# Designing a nanobody against a DUF5615 family PIN-like protein

The target is a DUF5615 family PIN-like protein from the Bacteroidota/Chlorobiota group, possibly one domain of a larger protein.

Target sequence: MIDFVADESVDFNLISTLRDKNYNVISILEDFSGVSDSKVLGIAAQHNAILLTEDKDFGKLVIRLKFKHSGILLIRLEGMKSYDKTNLFLKTINQHKENMRQNFSVLTSRNLRIRQLNP

The binder is a 124-residue nanobody that starts as: QVKLEESGGGSVQTGGSLRLTCAASGRTSSLKSMGWFRQAPGKEREFVSGIYLTVPLSGYADSVKGRFTISRDNAKNTVDLQMNSLKPEDTAIYYCAASNIVTMRIREENVAYWGQGTQVTVSS

Computed backbone of the complex, before any changes:
Amino acid sequence: MIDFVADESVDFNLISTLRDKNYNVISILEDFSGVSDSKVLGIAAQHNAILLTEDKDFGKLVIRLKFKHSGILLIRLEGMKSYDKTNLFLKTINQHKENMRQNFSVLTSRNLRIRQLNP
Amino acid sequence: QVKLEESGGGSVQTGGSLRLTCAASGRTSSLKSMGWFRQAPGKEREFVSGIYLTVPLSGYADSVKGRFTISRDNAKNTVDLQMNSLKPEDTAIYYCAASNIVTMRIREENVAYWGQGTQVTVSS
């Protein structure tokens, strides 16, 4: 079972933190470097995994272009100290992973917004 | 913990084939990927091939693509490396490696368990 697919934009420390907590994370940087954003979405959907990204262009693919997905978490934590970023991120995953499935979610330092997209 | 045992090494002539098997035993439920590294005399150990244990995805070093095929049997806890069209530069000790993370391009820093190695020698 694959929990997450992380695109090349994701801070690798976040990937390492998830792996330390025994989440199964495919890293696009490690295994699929250079593939297109639509292919990244396809890999995540094929494995029923939540796509982790810091690149807001994935919103366009799923909202405007209606690409299939199993959930997307857009991580917007720029400017946070590393320790605070990893703590907030891990807490968010632990508490809200199931609520993020099939949804487009945005995590900032202030909140997590979960948005249901119509099929 | 986990024990990895390689078998199938040996000597062949250029153009020949060999099949390596790695058997995993012990507390294998934590393993997420397995693969092969090799070390030629005087060289650094290098990645050869890896396979996810959870899904059917595999990766290869460029130097072996098209010639080597990795496969798994989760019921037997084995991973095989079929090596075809062997060349003298494939001569090395081949090591089975296992990792607790999901990746088909295993990095040495992420290897949790190593086998003892098996010699492959390819003569002219």

The site on the target includes Phe12, Arg19, Glu30, Asp31 and His47 in helices, Val25 and Ile26 in a strand, and Met1, Ile2, Asn24 and Phe32 in loops. Numbering runs sequentially along each chain and follows no antibody scheme.

Every structure and outcome here is computed, with no affinity measurement behind it. Each candidate makes substitutions in the binding loops (CDRs) of the best design so far.

Candidate 1. In the binder's CDR3, Val102 rests against target Ile2 and Asn24, while Met104 lies against target Asp31 and Phe32 and hydrogen-bonds to Asp31 through its backbone. Are V102D and M104A likely to reinforce the interaction? Prediction: No, they likely undermine it severely. The variant cannot be placed reliably on the target. Putting a charge beside a hydrophobic residue and removing packing surface could both be costly.

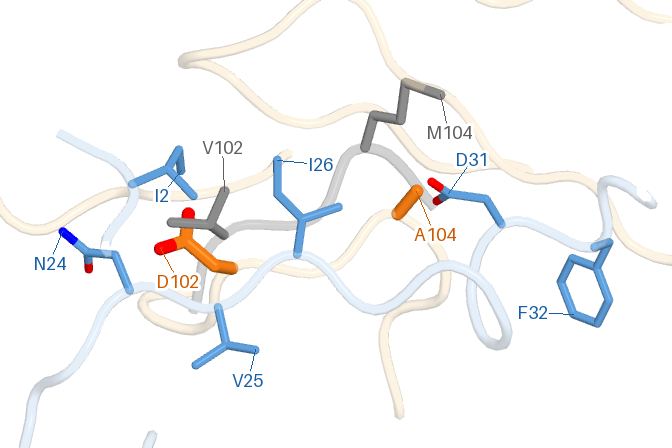
Binder substitutions V102D and M104A near target Ile2, Asn24, Asp31 and Phe32, with old side chains gray, new ones orange and target residues blue. Each close-up shows one of several predicted models, with close polar atoms joined by dashes; a bond that most other predictions lack is treated as absent in the text.

Candidate 2. Binder Thr54, in CDR2, only grazes target Met1 and Ile2. Does the T54S variant retain, exceed or fall short of the starting design's binding? Prediction: It roughly retains it, and is not carried forward. Serine grazes the same residues, so threonine's extra methyl group seems to contribute little.

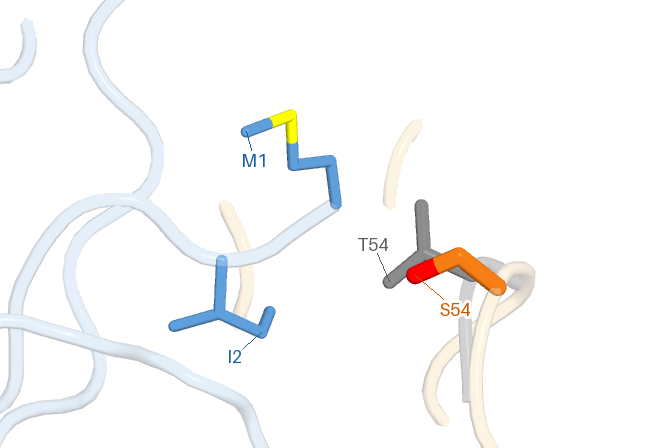
Binder substitution T54S beside target Met1 and Ile2.

Candidate 3. Binder Tyr52, in CDR2, sits against target Ile26 and Asp31 and hydrogen-bonds to the latter, while CDR3 Ile101 contacts target Arg19. Does the variant with Y52W and I101L bind more tightly? Prediction: No, binding is expected to be far weaker. No dependable binding geometry emerges. Tryptophan is bulkier than tyrosine and lacks its hydroxyl, though the leucine may share the blame.

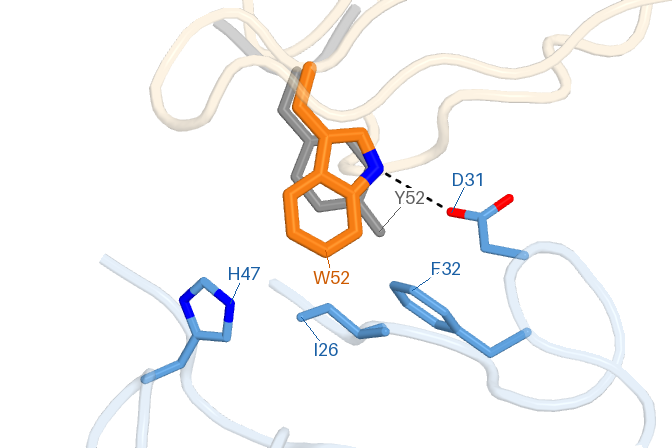
Binder substitution Y52W with target Ile26, Asp31, Phe32 and His47.

Candidate 4. Binder Thr103, in CDR3, hydrogen-bonds to target Asp31. Would T103Y help or hurt the interaction? Prediction: Hurt. Tyrosine gives up that bond and leans on target Glu30 instead. Its hydroxyl probably sits too far from the backbone to take the place of threonine's.

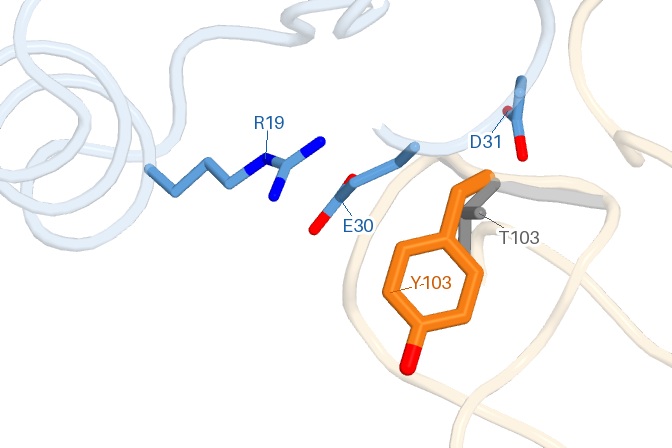
Binder substitution T103Y with target Arg19, Glu30 and Asp31.

Candidate 5. Binder Thr103 and Met104 both bond to target Asp31, and the methionine also lies against target Phe32. Are T103S and M104F likely to reinforce the interaction? Prediction: Yes, it is likely reinforced, and both enter the best design so far. Ser103 and Phe104 keep the same partners, so the contacts alone do not explain the gain. An aromatic ring may fit against target Phe32 better than flexible methionine does, but neither substitution is tested alone.

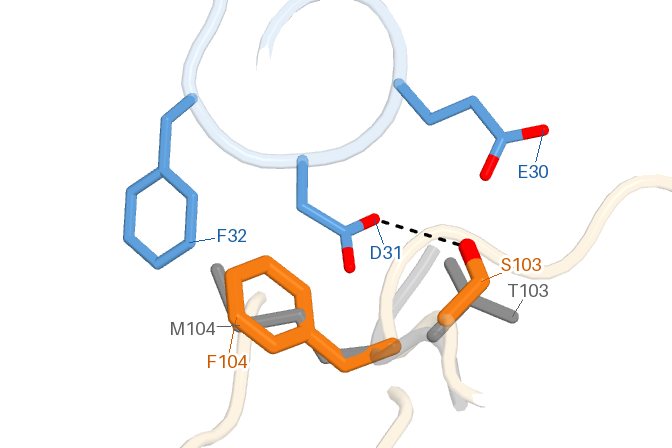
Binder substitutions T103S and M104F with target Glu30, Asp31 and Phe32.

Candidate 6. Binder Val55, in CDR2, now touches target Ile2 and His47, while binder Val102 touches target Asn24 and makes a backbone hydrogen bond to target Arg19. Does the variant with V55F and V102L retain, exceed or fall short of the binding of the best design so far? Prediction: It falls short. Leu102 preserves valine's contacts, whereas Phe55 keeps target His47 but loses Ile2. The ring may be too large for this spot, although the pair leaves that uncertain.

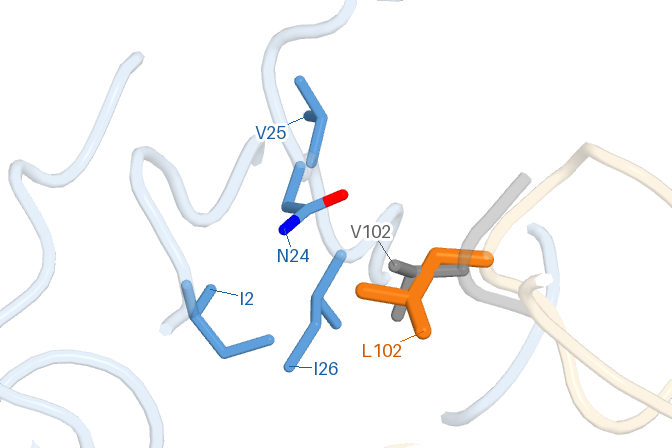
Binder substitution V102L with target Ile2, Asn24, Val25 and Ile26.

Candidate 7. In the best design so far, binder Thr54 just brushes target Met1. Does T54S give tighter binding in this setting? Prediction: No, modelled binding is essentially unchanged, and threonine stays. Serine brushes target Met1 and Ile2, again suggesting a position at the fringe of the interface.

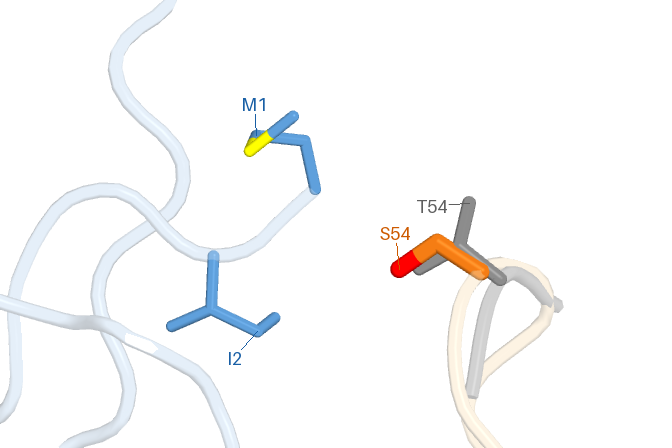
Binder substitution T54S near target Met1 and Ile2.

Candidate 8. Binder Val102 engages target Arg19 and Asn24, and binder Phe104 covers target Asp31 and Phe32. Would V102A and F104A help or hurt? Prediction: Hurt, and badly. Ala102 only skims target Arg19, Asn24 and Val25, and Ala104 keeps just the backbone bond to target Asp31. Binder Tyr52 and Arg105 gain contacts with target Ile2 and Glu30, respectively, but these apparently cannot replace what the larger side chains provide.

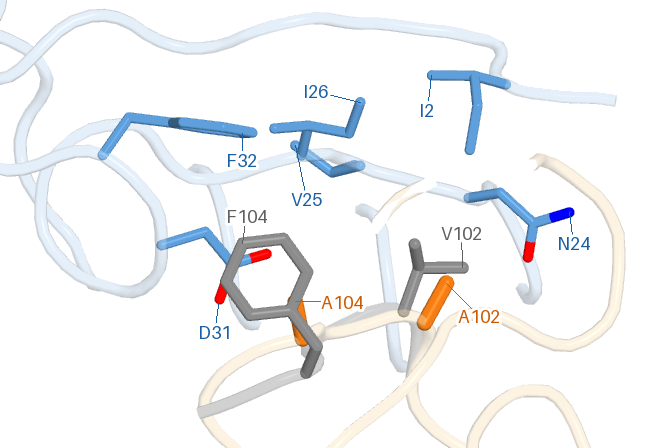
Binder substitutions V102A and F104A with target Asn24, Val25, Asp31 and Phe32.

Candidate 9. Binder Val102 meets target Arg19 and Asn24, while Asn110, farther along CDR3, scarcely reaches target Glu30. Are V102L and N110R likely to reinforce the interaction? Prediction: Yes, it is likely reinforced, and both are carried forward. Leu102 keeps valine's contacts, and Arg110 forms a salt bridge with target Glu30, despite approaching the positive charge of target Arg19. The bridge is a plausible source of the gain, since V102L also appears in the unsuccessful candidate 6, but N110R is not tested alone.

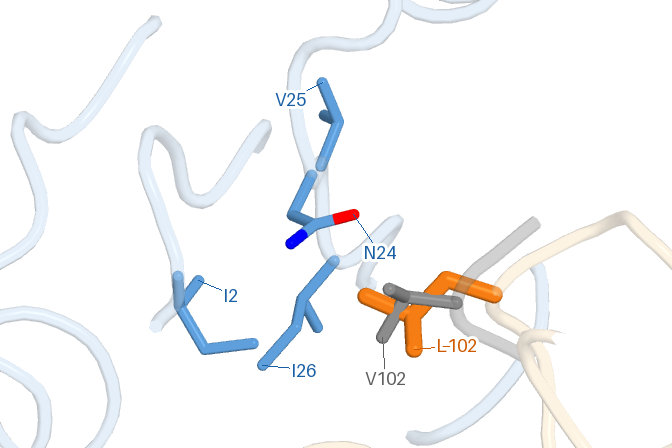
Binder substitution V102L beside target Ile2, Asn24, Val25 and Ile26.

Candidate 10. Binder Phe104 presses against target Asp31 and Phe32. Does the F104V variant retain, exceed or fall short of the binding of the best design so far? Prediction: It falls far short. Valine keeps the contact and backbone bond with target Asp31 but loses Phe32. Among other shifts, binder Tyr52 stops packing against target Asp31, and binder Leu102 loses its bond to target Arg19. This single substitution suggests that reaching target Phe32 helps seat the wider interface.

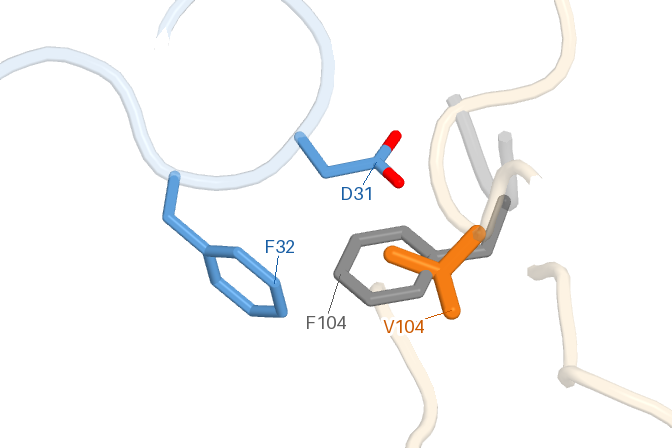
Binder substitution F104V with target Asp31 and Phe32.

Candidate 11. Binder Leu57, in CDR2, rests on target His47, and binder Ser103 hydrogen-bonds to target Asp31. Does the variant with L57P and S103M bind more tightly? Prediction: No, computed binding is much weaker. Pro57 contacts target Phe32 instead, and Met103 trades the hydrogen bond for contact with target Glu30. Binder Leu102 also moves from target Arg19 and Asn24 to Ile2 and Ile26. The lost bond echoes T103Y, though proline may also distort CDR2.

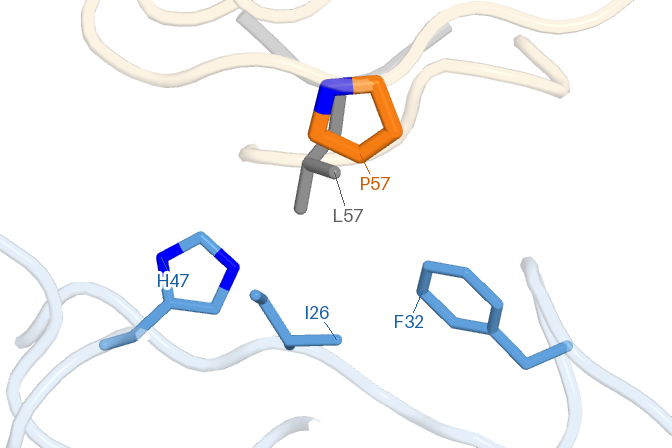
Binder substitution L57P with target Ile26, Phe32 and His47.

Candidate 12. Binder Tyr52 and CDR3 Arg105 both touch and hydrogen-bond to target Asp31, the arginine through its backbone. Would Y52P and R105P help or hurt? Prediction: Hurt, severely. The model finds no convincing arrangement of the complex. Proline has neither tyrosine's aromatic ring nor a backbone NH to donate, so either substitution could disrupt the hold on target Asp31.

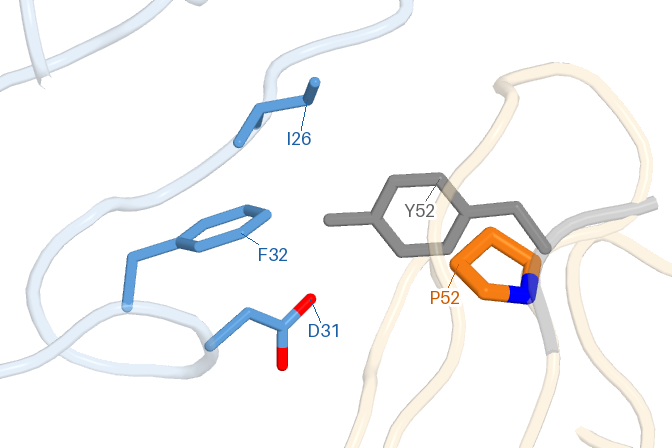
Binder substitution Y52P, overlaid on the earlier design's pose, with target Ile26, Asp31 and Phe32.

Candidate 13. Binder Tyr52 contacts target Ile26 and Asp31, and binder Phe104 contacts target Asp31 and Phe32. Are Y52F and F104G likely to reinforce the interaction? Prediction: No, it is likely greatly undermined. Phe52 keeps the packing without the hydrogen bond, and Gly104 keeps only its backbone bond. The bond from binder Leu102 to target Arg19 and the salt bridge to target Glu30 also disappear. Given F104V, losing the ring at 104 may be enough, so the value of tyrosine's hydroxyl remains unclear.

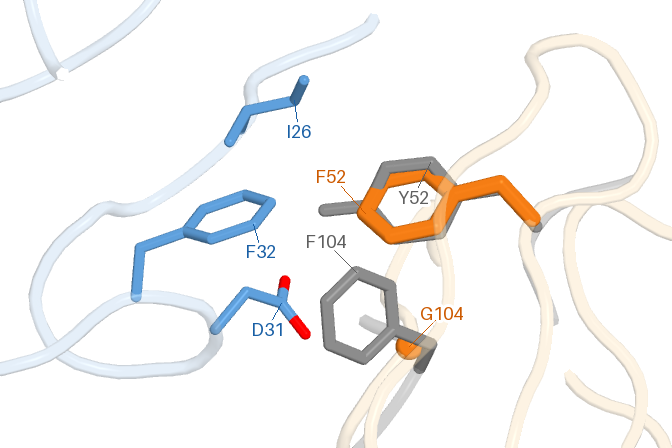
Binder substitutions Y52F and F104G with target Ile26, Asp31 and Phe32.

Candidate 14. Binder Tyr52 spans target Ile26 and Asp31, while binder Ile101 now only grazes target Arg19. Does the variant with Y52R and I101L retain, exceed or fall short of the binding of the best design so far? Prediction: It falls far short. There is no trustworthy complex to inspect. Arginine could in principle pair with target Asp31, but may be a poor replacement for the ring. As in candidate 3, I101L clouds the interpretation.

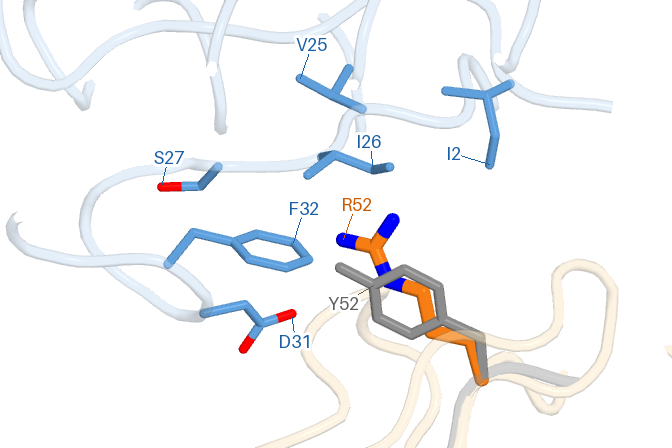
Binder substitution Y52R, overlaid on the earlier design's pose, with target Ile2, Ile26, Asp31 and Phe32.

Candidate 15. Binder Arg105 lies against target Asp31 and bonds to it through the backbone. Does the R105L variant bind more tightly? Prediction: Yes, tighter binding is expected, and it becomes the best design so far. Leucine keeps both interactions, which suggests that the positive charge is dispensable. The unchanged contacts leave the gain itself unexplained.

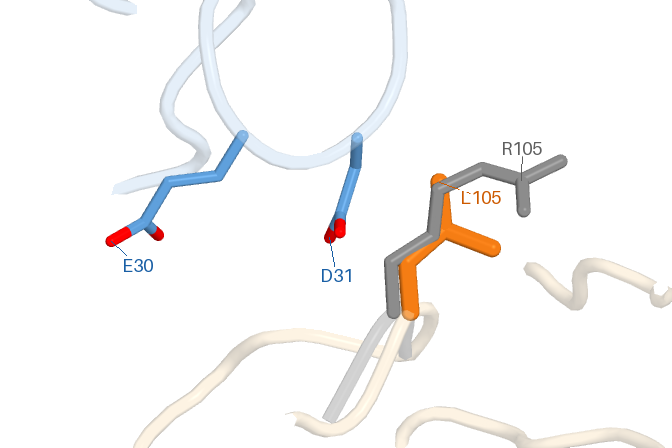
Binder substitution R105L with target Glu30 and Asp31.

Candidate 16. Binder Leu57 touches target His47, and binder Arg110 pairs with target Glu30 near target Arg19. Would L57V and R110L help or hurt? Prediction: Hurt. Val57 only skims target Phe32 and His47. Leu110 removes the like-charge encounter and touches target Glu30, but cannot form a salt bridge. Although some packing appears elsewhere, binder Ser103 and Leu105 lose their bonds to target Asp31. The losses probably outweigh the relief from repulsion, and either substitution could contribute.

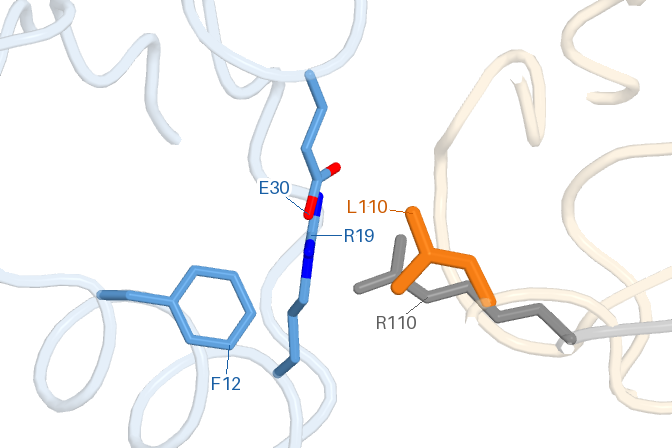
Binder substitution R110L with target Phe12, Arg19 and Glu30.

The best design overall is candidate 15, carrying V102L, T103S, M104F, R105L and N110R. It is predicted to bind far better than the start, and its interface is modelled with confidence.

Final sequence: QVKLEESGGGSVQTGGSLRLTCAASGRTSSLKSMGWFRQAPGKEREFVSGIYLTVPLSGYADSVKGRFTISRDNAKNTVDLQMNSLKPEDTAIYYCAASNILSFLIREERVAYWGQGTQVTVSS

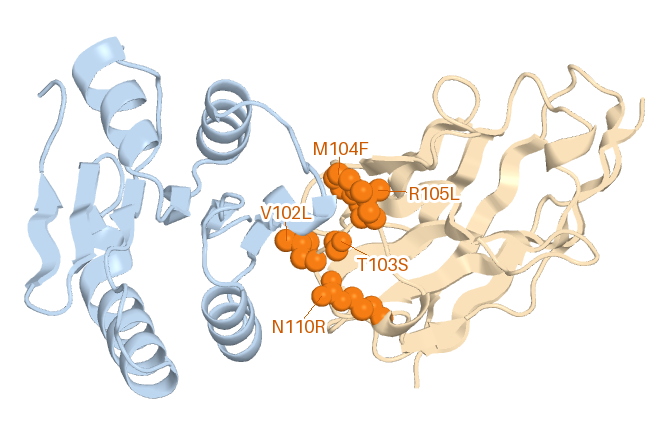
The whole final complex, with the target pale blue, the binder pale orange and side chains that differ from the start as orange spheres.

The predictions favor a binder organized around target Asp31 and Phe32. On the binder, that means a small hydroxyl-bearing residue at 103, a large hydrophobic side chain such as phenylalanine at 104, and leucine over arginine at 105, with the backbones of the last two bonding to the aspartate. They also favor keeping Tyr52, although it is only ever replaced alongside another residue.

Around this core, the favored design has leucine at 102 against target Asn24 and arginine at 110 paired with target Glu30. It retains binder Lys32 bonded to target Asn24, and binder Val55 and Leu57 against target His47, while position 54 accepts threonine or serine. The predictions argue most directly against shrinking 104 or putting a bulky residue at 103. On the weaker evidence of paired substitutions, they also discourage aspartate or alanine at 102 and proline at 52, 57 or 105.